# Editing a minibinder against a Lactobacillales ribonuclease H

The binder covers a helical patch of ribonuclease H from Lactobacillales, together with the loop that follows it. Tryptophan and tyrosine side chains lie on this surface among glutamine, aspartate and arginine. The binder is a helical miniprotein of 72 residues.

Target sequence: MADQYYATIYTDGGTRNSGAGIKGAKVAASDPAAWAYLIEYNGQEVHEAGGRPGQTNNQMELTGFIAALRKLIELDINQEKLLFVLDSKYVLDPINQHWLEGWKKRGWKRAAGPLKNKELWQEVDHLLPEFPNATFSWTKGHEGNAGNEFVDGLLNQFMDQHM

Starting binder sequence: MREEEVLRYLREFEPAFYRELLRLYRSGSPKDRERLKQLLLGLLWDEEIANMSEKEREEFFERYYRAFAESQ

The predicted pose of the binder on its target:
């Protein structure tokens, strides 16, 4: 019996930082930052991009992931067998290694201090139980995954047009 | 040092978690060593650690591994 997913979901985030290549440089308030997702299911495609200047790459990766989760719930397919494909270990490691439970038990902090992006991680923790049959897989970005390349293109188009 | 202080805190204030880390340390199997690494990365997770290469994460983990050995 072939293993088939009801839907495949690609998410990505990206930034164009004015301080890129400078060690220790902070994100400028006007630096472009965007996210995108693509949901492929039942012969259909649903995609969206958004963004907010001054956000970090990791904030965009999380925001795009959360936006995809929320869209899947809206489409009423969150309970189906789903494959998420991301190029972000920042997002994937806490999920696949089950670190959120420990952060939650410690009041959403790490042993060495506050957890950055705590509110975004709290939203992930709130949404994930709605996805009992999801698999979260990593792909190397920009290297041969058509869905990952599509969302990378979409977020860059968003930044070109709106930022 | 810093690693030793983290392990001492866990032993005193999170003893069940500390015992699981110690069990993984003492196991010696590659699977349990990897799990120990991932639990420590999650405990100490920040954007700096997220941006580390696999080699850098291994070097970070080795400092804690040494601290376990010195605490025995």
């Amino acid at each position: 019996m072939a293993d088939q997913y009801y839907a495949t979901i690609y998410t990505d985030g990206g930034t164009r930082n004015s301080g890129a290549g400078i060690k220790g440089a902070k994100v400028a308030a006007s630096d472009p930052a965007a996210w995108a997702y693509l949901i492929e299911y039942n012969g259909q495609e649903v995609h969206e991009a958004g963004g907010r200047p001054g956000q970090t790459n990791n904030q965009m990766e999380l925001t795009g992931f959360i936006a995809a989760l929320r869209k899947l719930i809206e489409l009423d397919i969150n309970q189906e067998k789903l494959l998420f494909v991301l190029d972000s270990k920042y997002v994937l490691d806490p999920i696949n290694q089950h670190w959120l439970e420990g952060w939650k038990k410690r009041g959403w902090k790490r042993a060495a201090g506050p957890l950055k992006n705590k509110e975004l991680w709290q939203e992930v923790d709130h949404l994930l139980p709605e996805f009992p049959n999801a698999t979260f897989s990593w792909t190397k970005g920009h290297e041969g995954n058509a869905g990952n390349e599509f969302v990378d293109g979409l977020l860059n188009q968003f930044m070109d047009q709106h930022m | 040092m810093r690693e030793e202080e983290v392990l001492r805190y866990l032993r005193e204030f999170e003893p069940a978690f500390y015992r699981e880390l110690l069990r993984l340390y003492r196991s010696g199997s590659p699977k349990d060593r990897e799990r120990l690494k991932q639990l420590l990365l999650g405990l100490l997770w920040d954007e700096e650690i997220a941006n580390m290469s696999e080699k850098e994460r291994e070097e970070f983990f080795e400092r804690y591994y040494r601290a376990f050995a010195e605490s025995q």

In the starting design, R35, Q38, L41, G42 and L43 on binder helix 3 run along target Q97, W99, W103, R106 and A111. Binder W45, in the next loop, rests against target Y90, W99 and W103, while binder E47 and A50 also meet Y90. Salt bridges join binder E14 to target R106 and binder R57 to target D93.

All structures and binding outcomes here are computed predictions, with no measurements behind them. Each variant is built on and compared with the current lead, initially the starting design.

## 1. L44Y

Binder L44, on helix 3, only grazes target R110, A111 and A112. Replacing it with tyrosine is predicted to stabilize the complex, and the variant becomes the current lead. Y44 lies against A112 and makes a backbone hydrogen bond to R110. Binder V6 and the L43 backbone also reach A112, although L43 leaves target R106. The gain may come from better seating against the target loop.

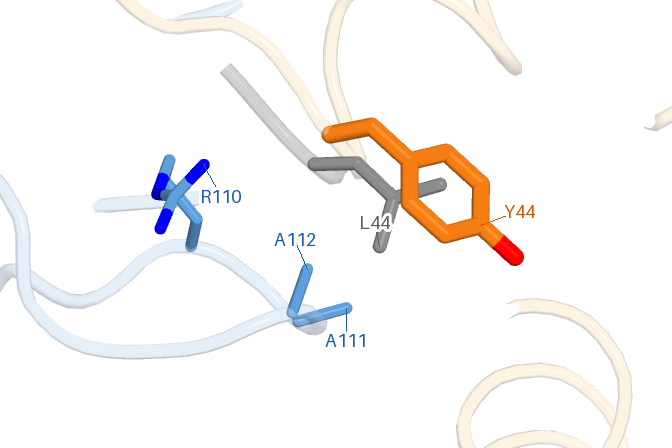
L44Y beside target R110, A111 and A112, with the old side chain in gray, the new one in orange and target residues in blue. In every panel, a dashed line is a polar contact in that particular model; the text counts only contacts that most of the models share.

## 2. L43D

Aspartate replaces binder L43, which touches target A111 and shares a main-chain hydrogen bond with A112. The variant is predicted to bind more weakly and is set aside. D43 keeps these contacts and adds a salt bridge to target R106, while binder W45 loses target L115 and W121. The new charge pair may not repay the cost of removing water from a carboxylate.

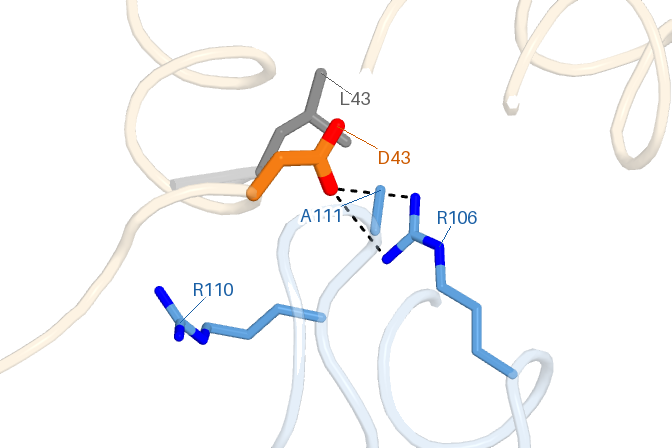
L43D with target R106, R110 and A111.

## 3. D46W

Binder D46, a loop residue in marginal contact with target R110, becomes tryptophan. In silico, this variant underperforms by a wide margin, so D46 stays. No reliable bound arrangement emerges, leaving no contacts to interpret. Aspartate often supports turns and helix starts, a role that a bulky indole might fill poorly.

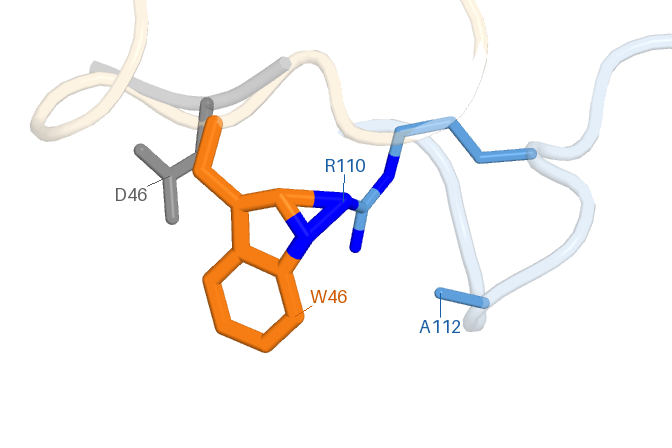
D46W near target R110 and A112.

## 4. E47M

In the current lead, E47 on binder helix 4 hydrogen-bonds to target N58 and lies against N58 and Y90. Methionine here is predicted to destabilize the complex greatly and is not kept. The binder's placement becomes uncertain. Losing the polar link to N58 could contribute, but the cause is unresolved.

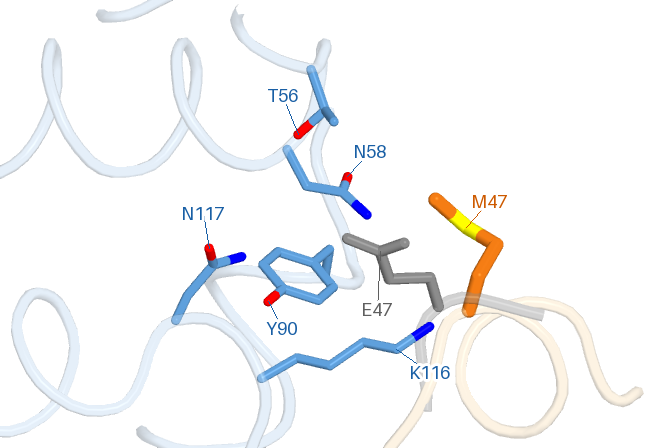
E47M among target T56, N58, Y90, K116 and N117.

## 5. E14W

Tryptophan takes the place of binder E14, a loop residue salt-bridged to target R106. Predicted binding is essentially unchanged, and the current lead stands. W14 lies against target R106 and K109, and binder F17 also meets R106, while the backbone bonds from binder L43 and Y44 to target A112 and R110 disappear. New packing appears to roughly offset the lost polar contacts.

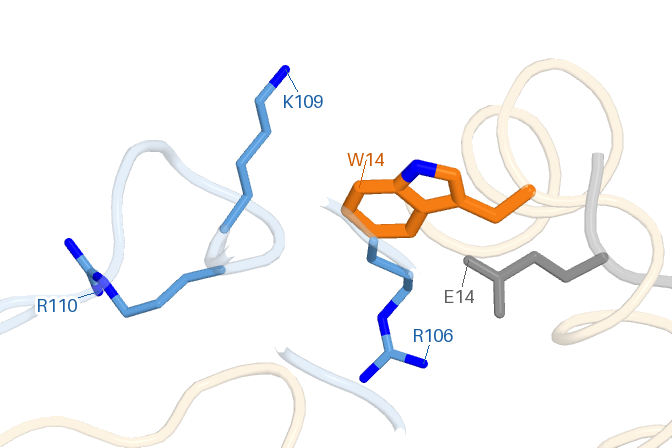
E14W alongside target R106, K109 and R110.

## 6. L43Y

Binder L43, with its contact to target A111 and backbone bond to A112, changes to tyrosine. The variant is predicted to bind much more tightly and becomes the current lead, carrying L43Y and L44Y.

Y43 rests on target R110 and hydrogen-bonds to the A111 backbone. Binder M1 and Y9 now reach A111, and binder F17 meets target R106, although the E14 salt bridge and some packing on A112 are lost. Tyrosine plausibly suits this loop because it offers both a flat face for arginine and a hydroxyl for exposed backbone.

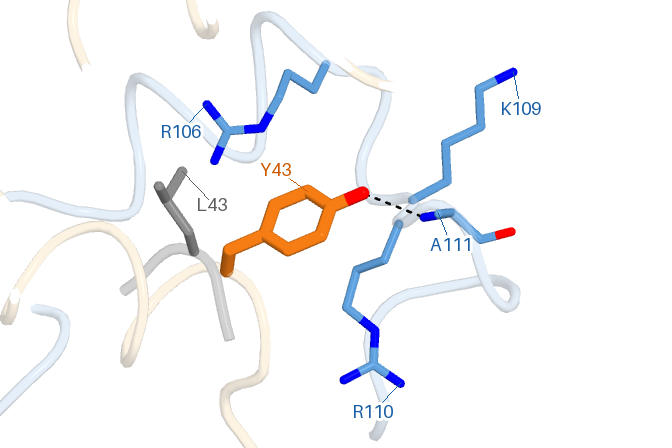
L43Y with target R106, K109, R110 and A111.

## 7. Y43V and W45Y

Valine replaces binder Y43 at target R110 and A111, and tyrosine replaces binder W45, which sits among target Y90, D93, P94, W99 and W103. Together the edits are predicted to destabilize the complex severely, and neither is retained.

V43 has only a main-chain bond to target A112. Y45 keeps most of the tryptophan's neighbors and bonds to the target backbone at K89 and Y90, but no longer packs against D93. Both side chains shrink, so reduced packing is a likely cause, though their effects cannot be separated.

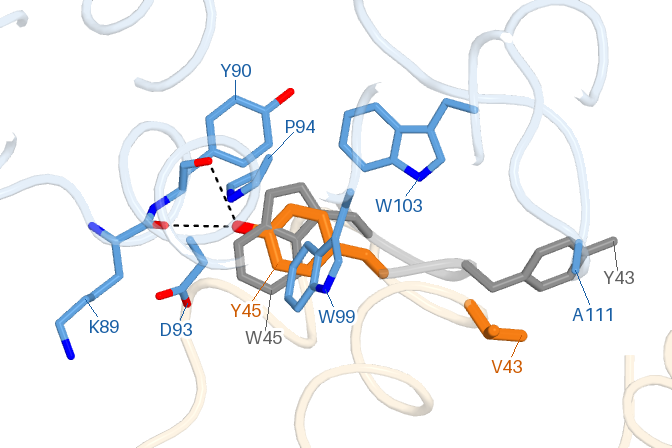
W45Y and Y43V with target K89, Y90, D93, P94, W99, W103 and A111.

## 8. Y44F

This edit removes the hydroxyl from binder Y44, which holds target R110 through a backbone hydrogen bond. The variant outperforms the current lead in silico and replaces it. F44 makes the same bond, so the contacts do not explain the gain. The hydroxyl appears unnecessary here.

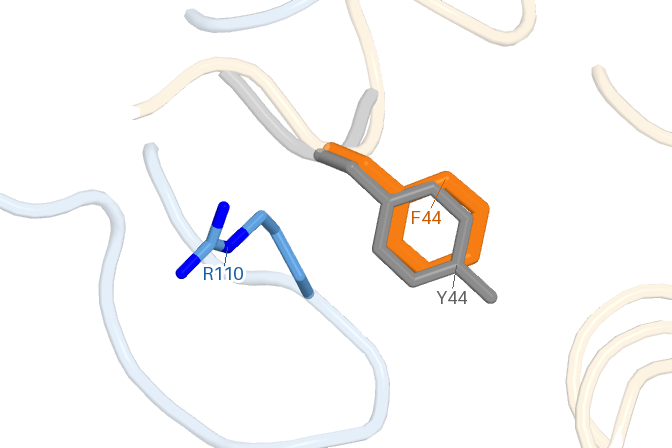
Y44F next to target R110.

## 9. G42S

Serine adds a side chain at binder G42, whose backbone hydrogen-bonds to target W103. The variant is predicted to bind more weakly, and glycine remains. S42 preserves the bond and touches target W99, but binder Q38 loses its hold on target Q97 and W99. Even a small side chain may push helix 3 away from this surface.

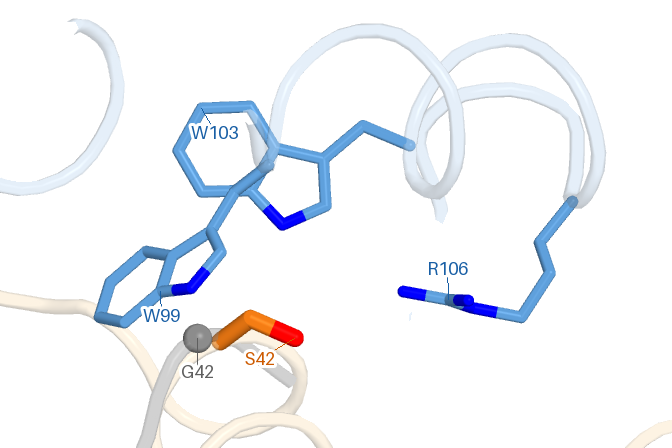
G42S facing target W99, W103 and R106.

## 10. Y43D

Binder Y43, which in the current lead lies against target R106 and R110 and bonds to the A111 backbone, becomes aspartate. This variant badly underperforms in silico and is dropped. D43 still touches R110 and bonds to A111, and both it and binder E14 form salt bridges with R106. Because these polar contacts fail to compensate, the broad, uncharged ring probably supplies much of tyrosine's value.

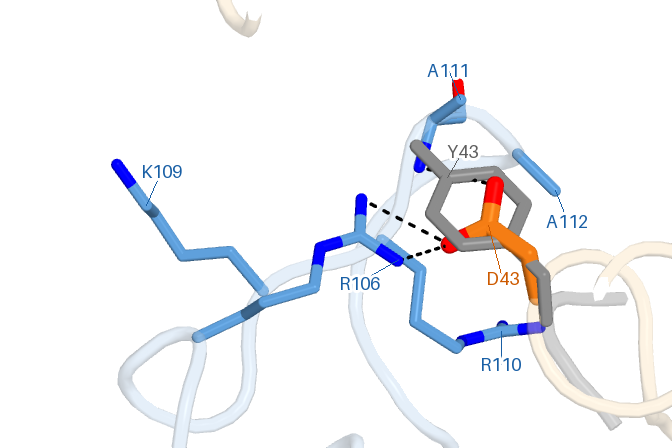
Y43D among target R106, K109, R110, A111 and A112.

## 11. R35F

On binder helix 3, R35 hydrogen-bonds to the backbone of target Q97. Exchanging it for phenylalanine is predicted to destabilize the complex, so arginine is kept. F35 finds no lasting partner, and binder Q38 stops packing against Q97. This edge of the interface seems to need a long hydrogen-bond donor, which a phenyl ring cannot supply.

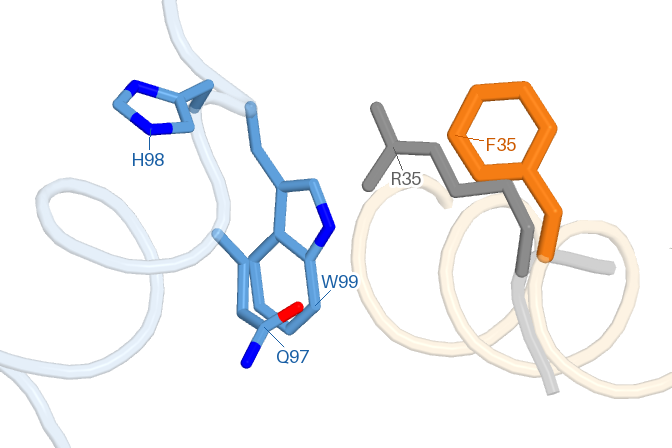
R35F near target Q97, H98 and W99.

## 12. L41N and E47P

Binder L41, resting on target W99, becomes asparagine, while binder E47, now only brushing target N58 and Y90, becomes proline. The variant is predicted to bind far more weakly, and both edits are discarded. N41 still meets W99, and P47 makes only faint contact with target R110 and K116. A poorer hydrophobic match at W99, a proline-induced shift in helix 4, or both could be responsible.

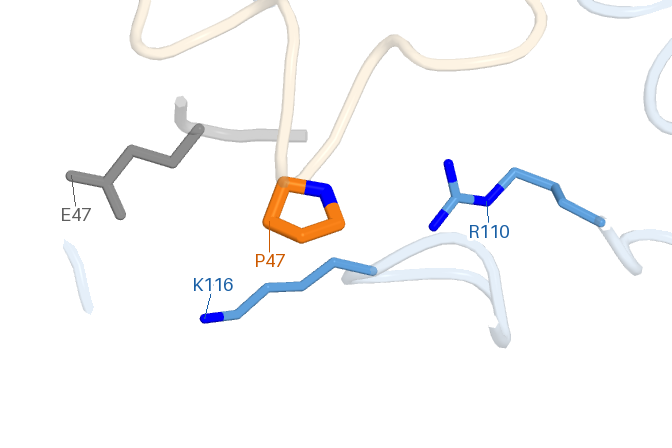
E47P near target R110 and K116, with the old binder laid onto the new pose.

## 13. Q38N and F44M

Asparagine replaces binder Q38, which touches target Q97 and makes a backbone bond to W99. Methionine replaces binder F44, whose backbone bonds to target R110. The pair is predicted to stabilize the complex, and both edits join Y43 in the current lead.

N38 keeps the backbone bond, adds hydrogen bonds to Q97 and W99, and packs against W99. M44 retains the bond to R110, which binder Y9 now also touches. The shorter amide may fit its partners better, but neither edit is tested alone, so the gain belongs to the pair.

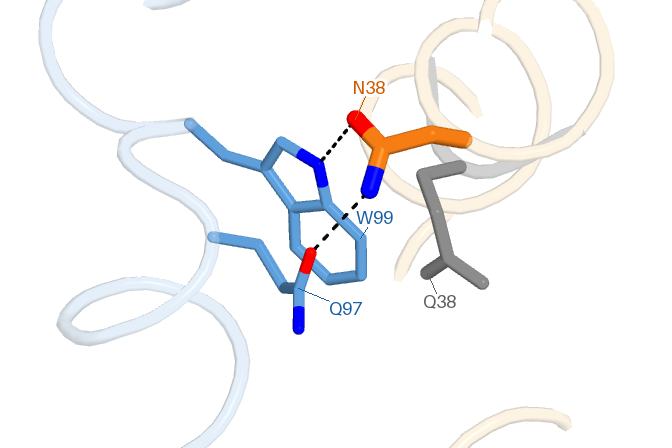
Q38N with target Q97 and W99.

## 14. Y43D

With N38 and M44 in place, aspartate again replaces binder Y43 at target R106, R110 and A111. The result is predicted to bind much more weakly, and tyrosine stays. D43 makes only a salt bridge to R106, while R110 gains a salt bridge to binder D46 and loses binder Y9. Charge pairing again seems a poor substitute for aromatic packing.

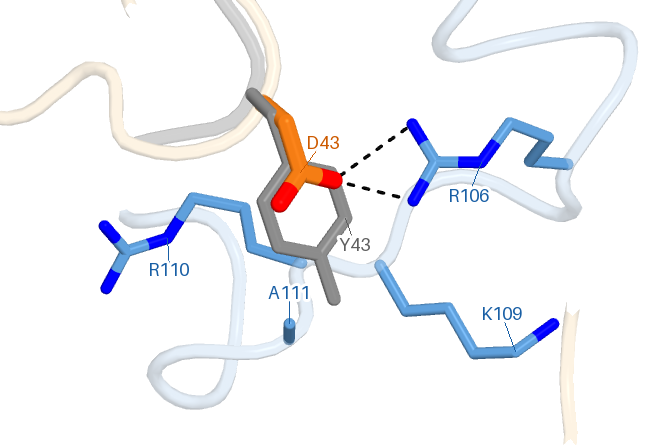
Y43D beside target R106, K109, R110 and A111.

## 15. F17W

F17 on binder helix 2 leans against target R106. With tryptophan in its place, the variant underperforms in silico and is not carried forward. W17 touches the same arginine, so the contacts leave the loss unexplained. The larger ring might simply fit less comfortably.

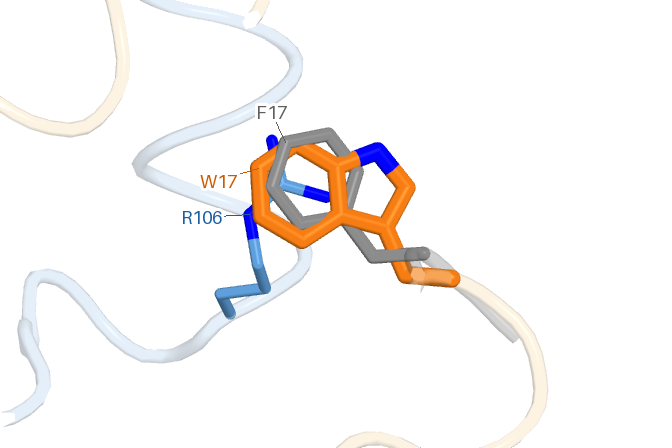
F17W against target R106.

## 16. F17W and Y43F

This variant enlarges binder F17, next to target R106, and removes the hydroxyl from binder Y43, which contacts target R106, R110 and A111. The combination is predicted to destabilize the complex strongly, leaving the current lead unchanged.

W17 remains on R106. F43 packs against R106 and A111 and bonds to A111 through its main chain, but loses R110, and binder M1 and Y9 lose their contacts with the loop. Since F17W alone costs less, the tyrosine hydroxyl probably matters, at least alongside W17.

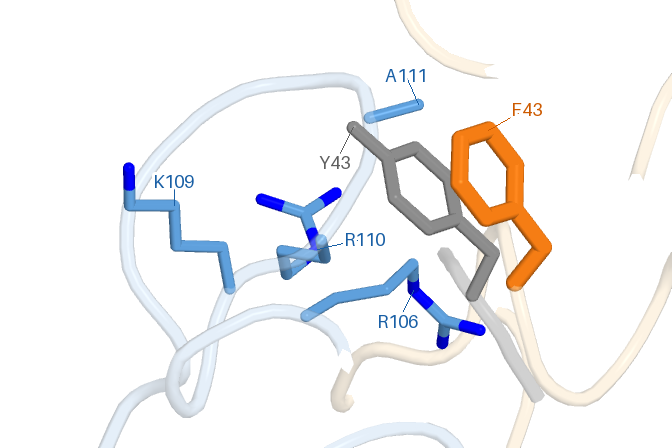
Y43F with target R106, K109, R110 and A111.

## 17. G42K and A50P

Lysine replaces binder G42 at target W103, and proline replaces binder A50, which touches target Y90. The variant underperforms severely in silico and is rejected. Its position on the target cannot be modelled with confidence. Lysine may crowd the target tryptophans and proline may disrupt helix 4, but neither effect is isolated.

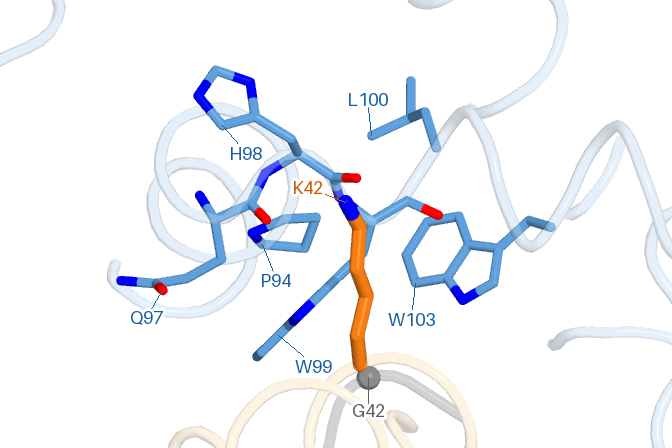
G42K, with the variant laid onto the earlier design's pose, among target P94, Q97, H98, W99, L100 and W103.

## 18. G42I and Y43D

Binder G42, backbone-bonded to target W103, becomes isoleucine, and binder Y43, at target R106, R110 and A111, becomes aspartate. This variant is predicted to bind far more weakly, and neither edit is adopted. There is no dependable bound structure to inspect. Y43D alone already causes a large loss, so any added harm from branched isoleucine remains conjecture.

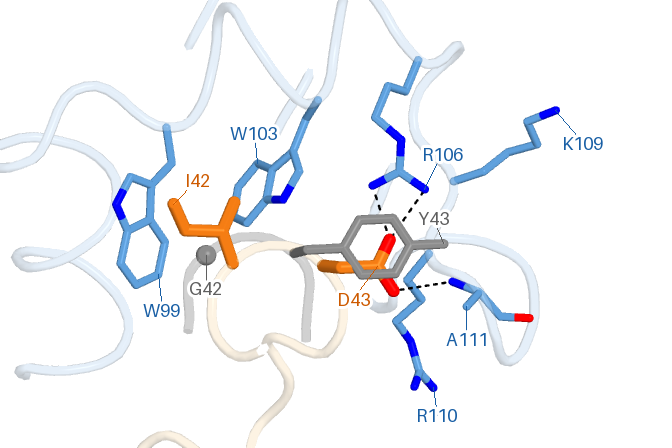
Y43D and G42I with target W99, W103, R106, K109, R110 and A111.

## The resulting design

Variant 13 is the best overall, differing from the start by Q38N, L43Y and L44M. It is predicted to bind much more tightly than the starting design, and its interface is modelled with confidence.

Final binder sequence: MREEEVLRYLREFEPAFYRELLRLYRSGSPKDRERLKNLLLGYMWDEEIANMSEKEREEFFERYYRAFAESQ

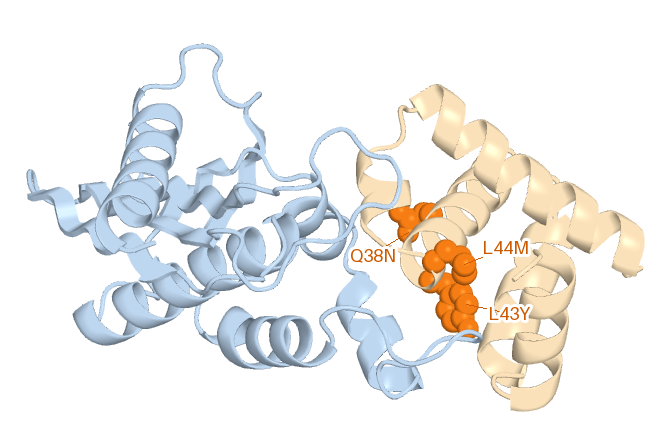
The whole final complex, with the target in pale blue, the binder in pale orange and side chains that differ from the start as orange spheres.

## What this target wants from a binder

The predictions most clearly favor tyrosine at binder position 43, lying against target R106 and R110 and hydrogen-bonding to the A111 backbone. Position 44 engages R110 through its backbone and accommodates phenylalanine or, alongside N38, methionine.

On the target's helical patch, the favored designs keep binder W45 among target Y90, P94, W99 and W103, and binder L41 on W99, although both are edited only in pairs. Glycine at position 42 appears to allow a close approach to W103. Around this core, the models favor hydrogen-bonding side chains at binder positions 35 and 38, namely arginine and an amide, and phenylalanine at position 17. The salt bridge from binder R57 to target D93 persists but is untested.

The predictions disfavor aspartate at binder position 43 despite the nearby arginines, as well as added bulk at 17 or 42 and the hydrophobic replacements tried at 35, 46 and 47. Prolines in helix 4 are suspect, though seen only with other edits. Overall, close packing and hydrogen bonds involving the backbone appear to serve this surface better than extra salt bridges.